The target is a phage transcriptional activator of the RinA family from Clostridium, possibly just one domain of it: MNRYTQEQQIAEWLREYNSYKAGIENLTETLNDLSEEGLGINYDKDPSGPTNKFNSRVENVVIKIDKLNIKHRIKIMTNIVNSVDRALASLTDIQRKIIISRCIEGKYYYQFCYQLCISERTARRIKKEALHQMSIVIFGKE

The starting design is a helical minibinder of 80 residues: SSSKENAKLVRKNMRKAIKAYRENLRKNGEFNPEIYDMVMDLLDDYSELSPEDQKIAGEEIEEIKEIAKKLKKLRKKARQ

Predicted structure:
Amino acid sequence: MNRYTQEQQIAEWLREYNSYKAGIENLTETLNDLSEEGLGINYDKDPSGPTNKFNSRVENVVIKIDKLNIKHRIKIMTNIVNSVDRALASLTDIQRKIIISRCIEGKYYYQFCYQLCISERTARRIKKEALHQMSIVIFGKE
Amino acid sequence: SSSKENAKLVRKNMRKAIKAYRENLRKNGEFNPEIYDMVMDLLDDYSELSPEDQKIAGEEIEEIKEIAKKLKKLRKKARQ
């Protein structure tokens, strides 16, 4: 994957950054709920008989598959968030402010360039430099 | 220098911006700062391509330059 494509991928991750963080919280709650239900269901009123044992084993397998799928999704999203966090930490203060405002918060250049005392052209140049630095942190040097 | 894959991606993004601009004209024709920022970023991306790779987006860049002029004009009117 070339450098320009890597920078475009990072921009997409930045646009989704808050959604990934909220999604991790939601999936973590779902995972915790499944763990609590599994503990409670196994000791219900009538655990006897072969048919009941077979149905209980099938339900346990389905619960384990759901938990594995949720854990996998949490891991993927967490890896993206952590990679973005490490990349953001590598930026200068001005670079980070521009990336947060433009790429994460979705603000237009005119909404924040004045406060930073820079032109929109300068902000576009600094954004490219920041995305390049982030691509090195996340994907390594070419 | 940029590969042909970069130029194809820039061309694809230019086509998206042109489509977004045309849709905006159909709806209200008002200044859209998202489209403006997208177009200005694409002009910069195009300028970083090698002259040979620039040929891949040759038709799209002419339309993007025209859109940029029209958006700058709309921006001035919106501030008055």
């Amino acid at each position: 994957m070339n450098r320009y494509t890597q920078e475009q991928q990072i921009a997409e991750w930045l646009r989704e950054y808050n959604s990934y963080k909220a999604g991790i919280e939601n999936l973590t709650e779902t995972l915790n709920d499944l763990s609590e239900e599994g503990l409670g269901i196994n000791y219900d009123k009538d655990p006897s008989g072969p048919t009941n044992k077979f149905n209980s084993r099938v339900e346990n397998v389905v619960i384990k598959i759901d938990k594995l799928n949720i854990k996998h999704r949490i891991k993927i999203m967490t890896n993206i968030v952590n990679s973005v966090d490490r990349a953001l930490a590598s930026l200068t203060d001005i670079q980070r402010k521009i990336i947060i405002s433009r790429c994460i918060e979705g603000k237009y250049y005119y909404q924040f360039c004045y406060q930073l005392c820079i032109s929109e052209r300068t902000a576009r140049r600094i954004k490219k430099e920041a995305l390049h630095q982030m691509s090195i942190v996340i994907f390594g040097k070419e | 220098s940029s590969s042909k894959e970069n130029a194809k991606l820039v061309r694809k993004n230019m086509r998206k911006a042109i489509k977004a601009y045309r849709e905006n004209l159909r709806k209200n024709g008002e200044f859209n700062p998202e489209i403006y920022d997208m177009v200005m970023d694409l002009l910069d991306d195009y300028s970083e391509l090698s002259p040979e790779d620039q040929k891949i987006a040759g038709e799209e860049i002419e339309e993007i330059k025209e859109i940029a002029k029209k958006l700058k004009k709309l921006r001035k009117k919106a501030r008055q």

The site combines the target's N-terminal residues (Asn2, Tyr4, Gln8), a tyrosine cluster (Tyr108, Tyr109, Tyr110) and a charged helix (Glu120, Arg124, Lys127, Lys128). The binder's first helix meets the N-terminal region, its acidic second helix runs past the tyrosines and the basic side chains, and its third reaches Glu120. All structures and binding outcomes here are computed and scored by a model, not measured. Every substitution is in the binder, and each trial is built on and compared with the current lead, initially the starting design.

Q: What does D37T + D45E + E48D do to the starting design?

A: It is predicted to be severely damaging. In the binder's second helix, Asp37 hydrogen-bonds to the backbone of target Tyr109, Asp45 engages target Tyr4 and Lys128, and Glu48 also pairs with Lys128. The variant removes one charge and changes the reach of two others. It cannot be placed reliably on the target, and no single substitution can be blamed.

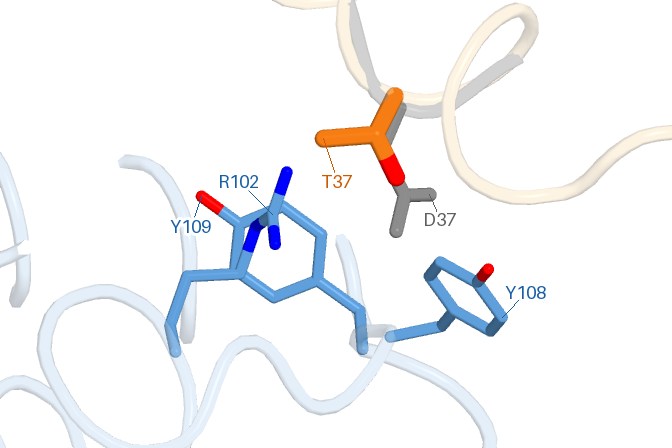
D37T near target Arg102, Tyr108 and Tyr109, overlaid on the earlier pose, with the old side chain gray, the new one orange and target residues blue. These views use one predicted model apiece and draw its polar contacts as dashes; the text counts only contacts that most of the models share.

Q: How does D41H fare on its own?

A: The design is predicted to bind far worse. Binder Asp41, midway along the second helix, hydrogen-bonds to target Tyr109 and forms a salt bridge with Lys127. Histidine is bulkier and mostly neutral, and no dependable pose emerges, which suggests that the carboxylate anchors the interface.

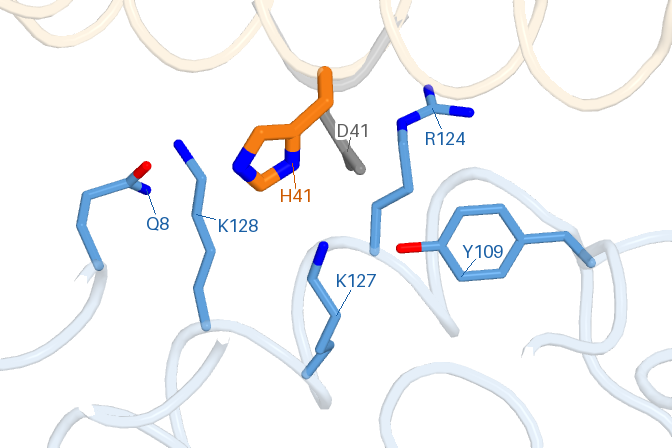
D41H overlaid on the earlier pose, with target Tyr109, Arg124, Lys127 and Lys128.

Q: What follows from E5D + D41R?

A: The predicted effect is strongly negative. Binder Glu5, in the first helix, only grazes target Asn2, so the charge reversal at 41 is the likelier cause. Arginine there would face target Lys127 with a like charge. The binding geometry again becomes uncertain.

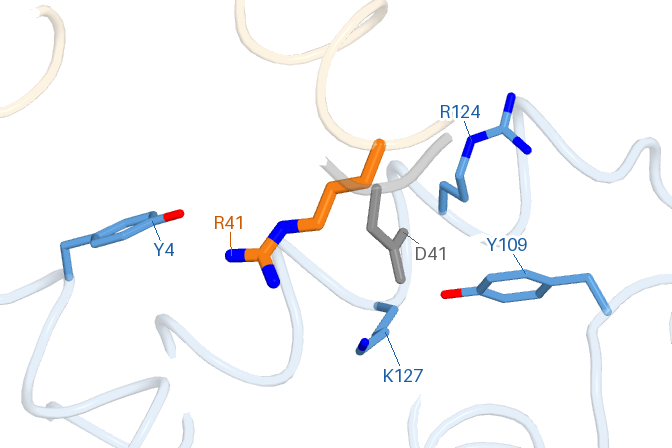
D41R with target Tyr4, Tyr109, Arg124 and Lys127.

Q: Where does E34L + D45E + E48Q stand?

A: It is far inferior by the score, with no trustworthy pose. Binder Glu34 rests against target Tyr108, while Asp45 and Glu48 share Lys128. The variant gives up two negative charges beside a basic surface and lengthens Asp45. D45E is common to this trial and the first, which makes it suspect, though it is not isolated.

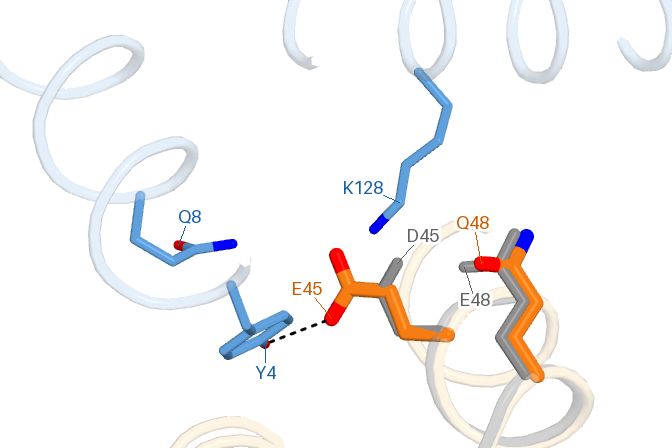
D45E and E48Q with target Tyr4, Gln8 and Lys128.

Q: What is the effect of K4E + R79F?

A: The pair is predicted to be advantageous. Binder position 4 has no persistent contact as either lysine or glutamate. Near the end of the third helix, Arg79 has none either, but Phe79 lies against target Tyr110. Aromatic packing may help, as may a less positive binder facing a basic site. Both substitutions enter the current lead.

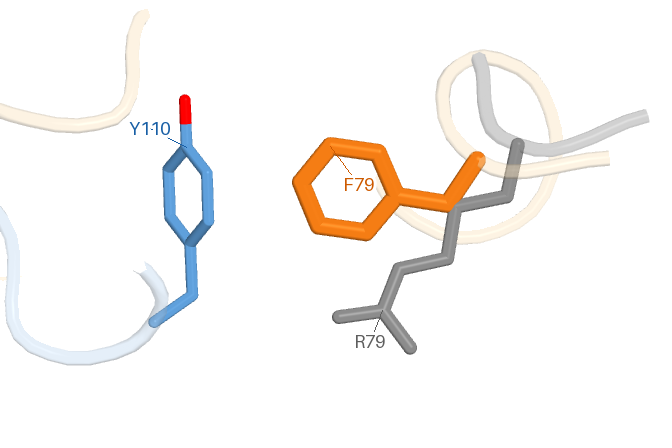
R79F with target Tyr110.

Q: How does N6T compare with the current lead?

A: It is superior by the score and is carried forward. Like the asparagine it replaces in the first helix, Thr6 hydrogen-bonds to target Asn2 and packs against Tyr4. Binder Ser2 loses some packing on Asn2. These contacts do not explain the gain.

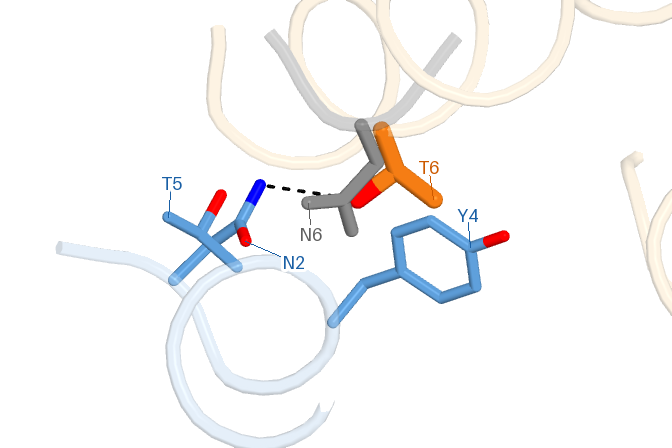
N6T with target Asn2, Tyr4 and Thr5.

Q: What happens with Y36R + M40F?

A: The variant is predicted to bind worse. In the second helix, binder Tyr36 only brushes target Glu120, whereas Arg36 forms a salt bridge with it. Phe40 leans on target Arg124, as Met40 does. The rigid ring may fit less well, or the added positive charge may be unwelcome near Arg124. Either way, a new salt bridge does not guarantee improvement.

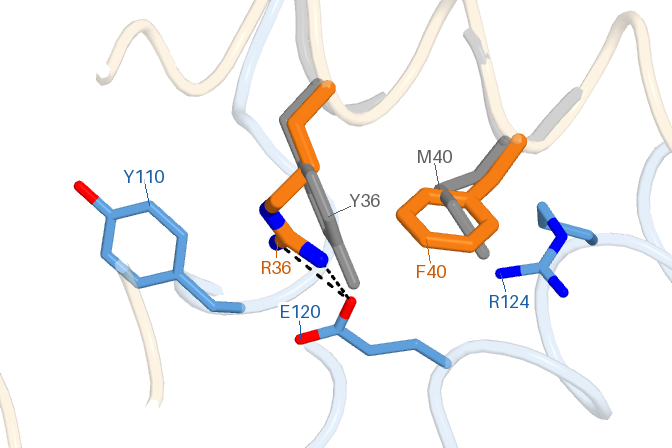
M40F and Y36R with target Tyr110, Glu120 and Arg124.

Q: What does E48D + F79H do?

A: It is predicted to be tolerated, with about the same result, so the current lead stays. The shorter binder Asp48 still pairs with target Lys128, while His79 loses the contact with Tyr110. Unless the two effects cancel, that packing matters little, which cautions against crediting it for the earlier gain.

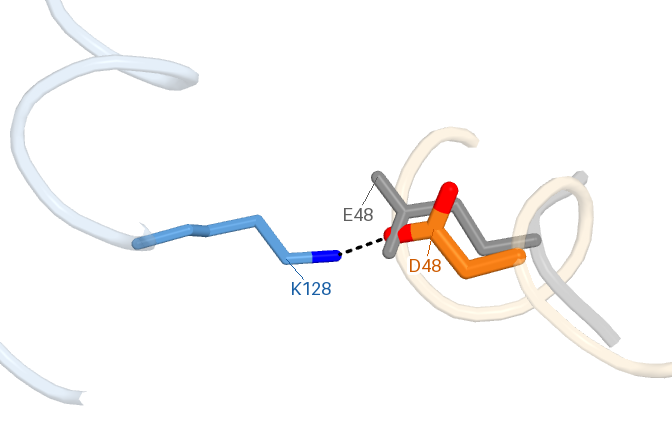
E48D with target Lys128.

Q: How does L9M + M40F + D44S turn out?

A: The predicted effect is negative. Binder Leu9 touches target Tyr4 and Gln8, but Met9 keeps only Tyr4. Phe40 stays against target Arg124. Ser44 trades the aspartate's salt bridge with Arg124 for hydrogen bonds to Lys128, and binder Asp37 and Asp41 pair with Arg124 instead. M40F now appears in two inferior variants, though never alone.

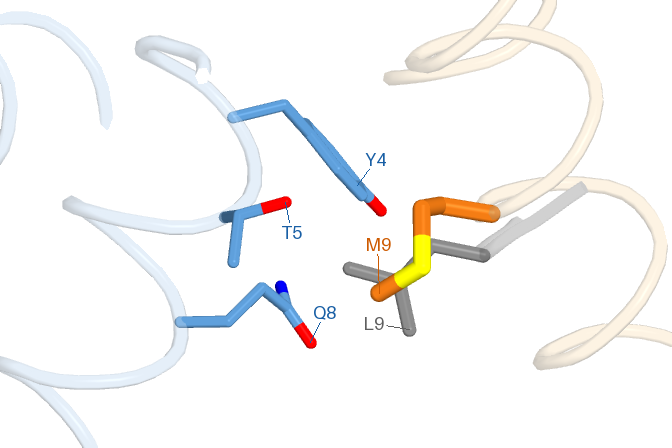
L9M with target Tyr4, Thr5 and Gln8.

Q: What comes of S2M + D41R?

A: It is predicted to be very damaging, and no reliable pose results. Binder Ser2 hydrogen-bonds to target Asn2 through its backbone, which methionine could also do. Asp41 in the current lead contacts target Tyr109, Arg124 and Lys127, so arginine would put a positive charge beside two others. Repulsion is a plausible reading of both D41R trials.

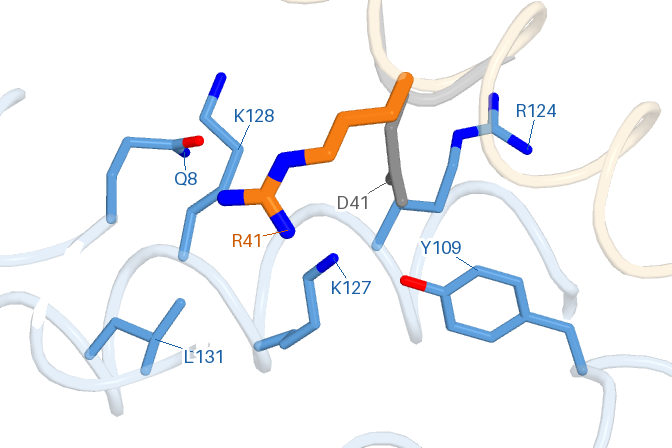
D41R overlaid on the earlier pose, with target Tyr109, Arg124, Lys127 and Lys128.

Q: What is the result of R75F?

A: The design is predicted to bind much worse. Binder Arg75, in the third helix, forms a salt bridge with target Glu120. Phe75 only skims Glu120 and Tyr110, and extra packing of binder Glu48 on target Lys128 does not compensate. This lone substitution suggests that Glu120 needs its positive partner here.

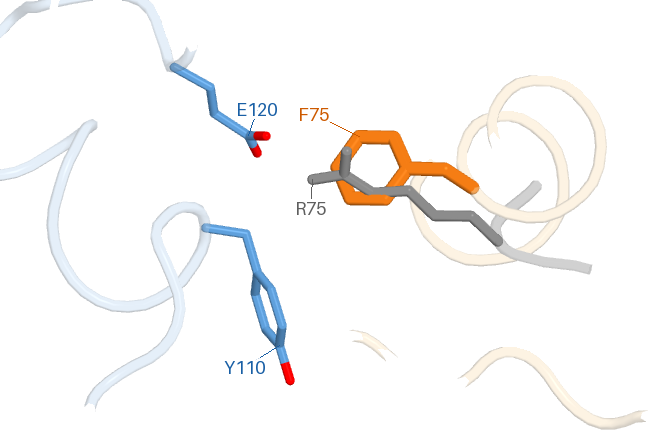
R75F with target Tyr110 and Glu120.

Q: How does E5Y + L9A + E48D compare?

A: It is about level by the score and is not kept. Binder Tyr5 packs against target Asn2 more than glutamate does, while Ala9 keeps Tyr4 but loses Gln8. Asp48 pairs with both Arg125 and Lys128 of the target, and binder Asn13 gains a hydrogen bond to Tyr4. Gains and losses may offset, but position 48 again appears to accept either acid.

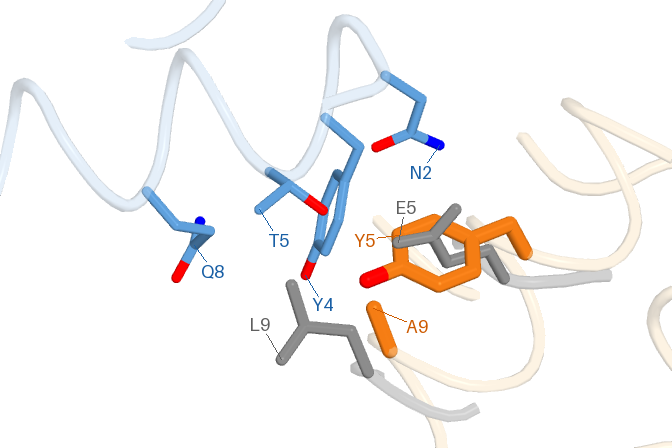
L9A and E5Y with target Asn2, Tyr4, Thr5 and Gln8.

Q: What does D45N + E48Q + F79V bring?

A: The predicted effect is sharply negative. Binder Asn45 scarcely reaches target Tyr4 or Lys128, Gln48 offers Lys128 a hydrogen bond in place of a salt bridge, and Val79 leaves Tyr110. Binder Asp41 also loses its bond to Tyr109, and Arg124 switches from binder Asp44 to Asp37 and Asp41. Since losing the Tyr110 contact is tolerated in the F79H variant, neutralizing both partners of Lys128 is the more probable cause.

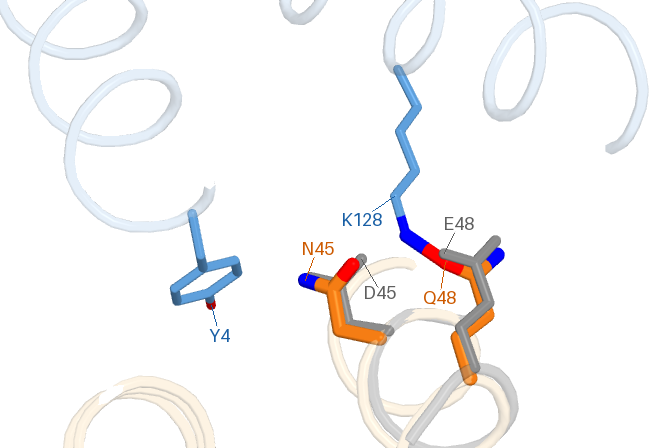
D45N and E48Q with target Tyr4 and Lys128.

Q: What is the outcome of V10A + D41T?

A: It is far inferior by the score and has no credible pose. Alanine trims binder Val10, which packs against target Tyr4. Threonine at 41 cannot form the salt bridge with target Lys127. Both may contribute, but the result agrees with the other variants that lack an acid at 41.

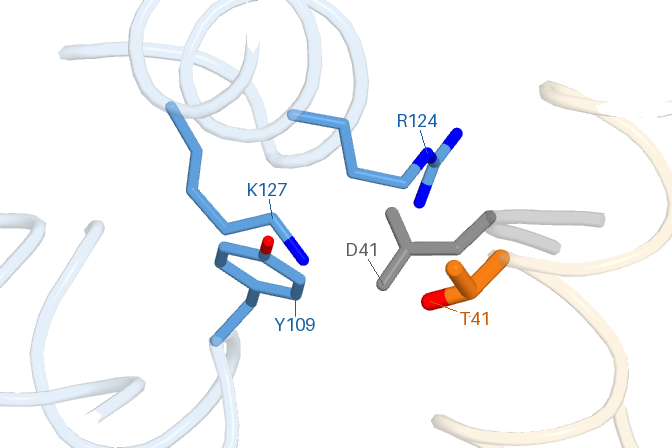
D41T with target Tyr109, Arg124 and Lys127.

Q: How does S2P + Y36L + D45V fare?

A: The variant is predicted to bind far worse. Binder Pro2 and Leu36 make no lasting contact, so the backbone bond to target Asn2 is gone. Val45 cannot replace the aspartate's polar bonds to Tyr4 and Lys128, and instead lies against target Phe54 and Val58 in a different pose. That hydrophobic contact reflects a displaced binder rather than an addition to the original site.

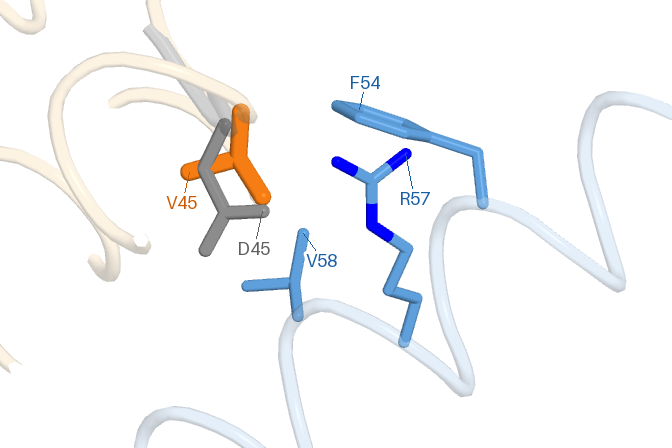
D45V with target Phe54, Arg57 and Val58, the old binder overlaid on the new pose.

Q: What does E5N + L9Y + P33M do?

A: It is predicted to be highly damaging. Binder Asn5 still only grazes target Asn2, Tyr9 touches Tyr4 and Thr5 instead of Tyr4 and Gln8, and Met33 keeps the proline's contacts with Tyr108 and Tyr110. The main losses lie elsewhere: binder Asp37 and Asp41 give up their hydrogen bonds to Tyr109 and take over Arg124 from Asp44. The larger side chains at 9 and 33 may shift the second helix out of position.

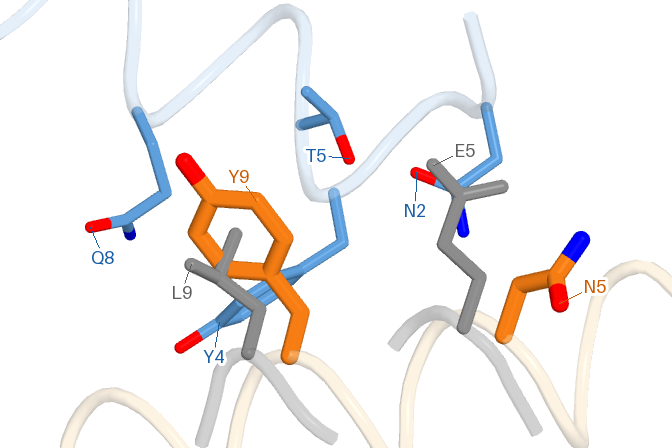
L9Y and E5N with target Asn2, Tyr4, Thr5 and Gln8.

Q: What is the effect of S2D?

A: The predicted effect is roughly neutral, and the current lead stands. Binder Asp2 keeps the backbone hydrogen bond to target Asn2 and adds packing there, but comes near the like-charged Glu142. These effects may cancel, or this side chain may matter little.

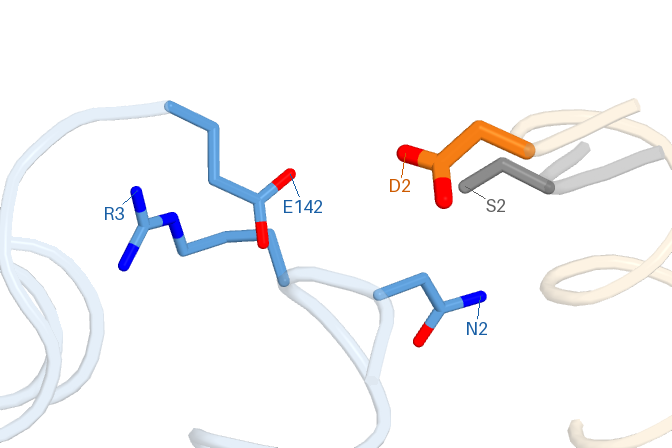
S2D with target Asn2, Arg3 and Glu142.

Q: Where does M38V + M40Q + D41E stand?

A: It is predicted to bind better and becomes the current lead. Binder Val38 just brushes target Arg102, whereas Met38 has no persistent contact, and Gln40 retains the packing on Arg124. Glu41 keeps the aspartate's contacts with Tyr109, Arg124 and Lys127, and adds a salt bridge to Arg102 and packing on Tyr109. The same charge with a longer reach is an appealing explanation, although the three substitutions are not tested separately.

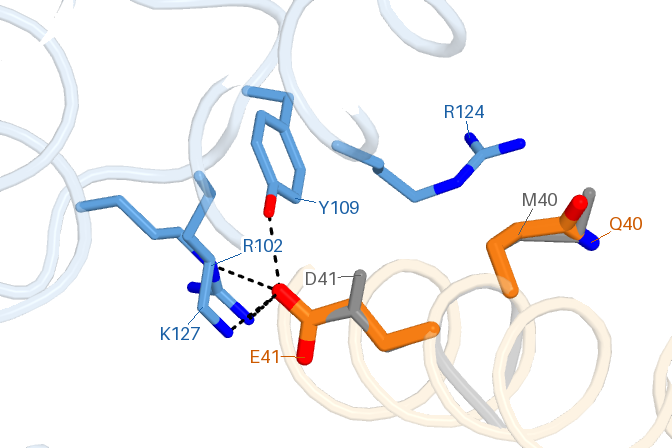
D41E and M40Q with target Arg102, Tyr109, Arg124 and Lys127.

The best design overall carries K4E + N6T + M38V + M40Q + D41E + R79F. It is predicted to bind far better than the start, and its interface is modelled with confidence: SSSEETAKLVRKNMRKAIKAYRENLRKNGEFNPEIYDVVQELLDDYSELSPEDQKIAGEEIEEIKEIAKKLKKLRKKAFQ

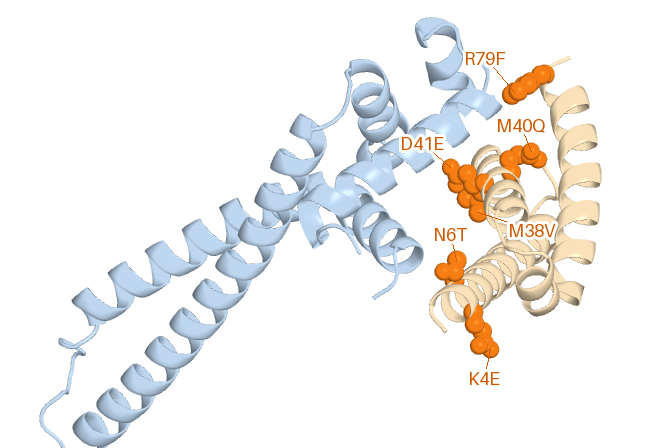
The final complex, with the target pale blue, the binder pale orange and side chains that differ from the start as orange spheres.

For this target, the predictions favor an acidic second helix facing the basic side chains. Binder position 41 needs a carboxylate for target Tyr109 and Lys127, and the best design's glutamate also reaches Arg102, as does Glu34. They favor keeping Asp45 for target Tyr4 and Lys128, either acid at 48 for Lys128, Asp44 for Arg124 and Asp37 for the Tyr109 backbone, although these positions are only varied in combination. The key positive charge is binder Arg75, opposite target Glu120.

Around this core, the favored design places Thr6, Leu9 and Val10 against target Tyr4, Asn13 at Gln8, Pro33 against Tyr108 and Tyr110, and a flexible side chain at 40 beside Arg124. Binder positions 2 and 79 appear more forgiving. The predictions argue against neutral or positive residues at 41, removing Arg75, replacing Asp45 and stripping Lys128 of its acidic partners. Less firmly, they also disfavor aromatic rings at 9 and 40.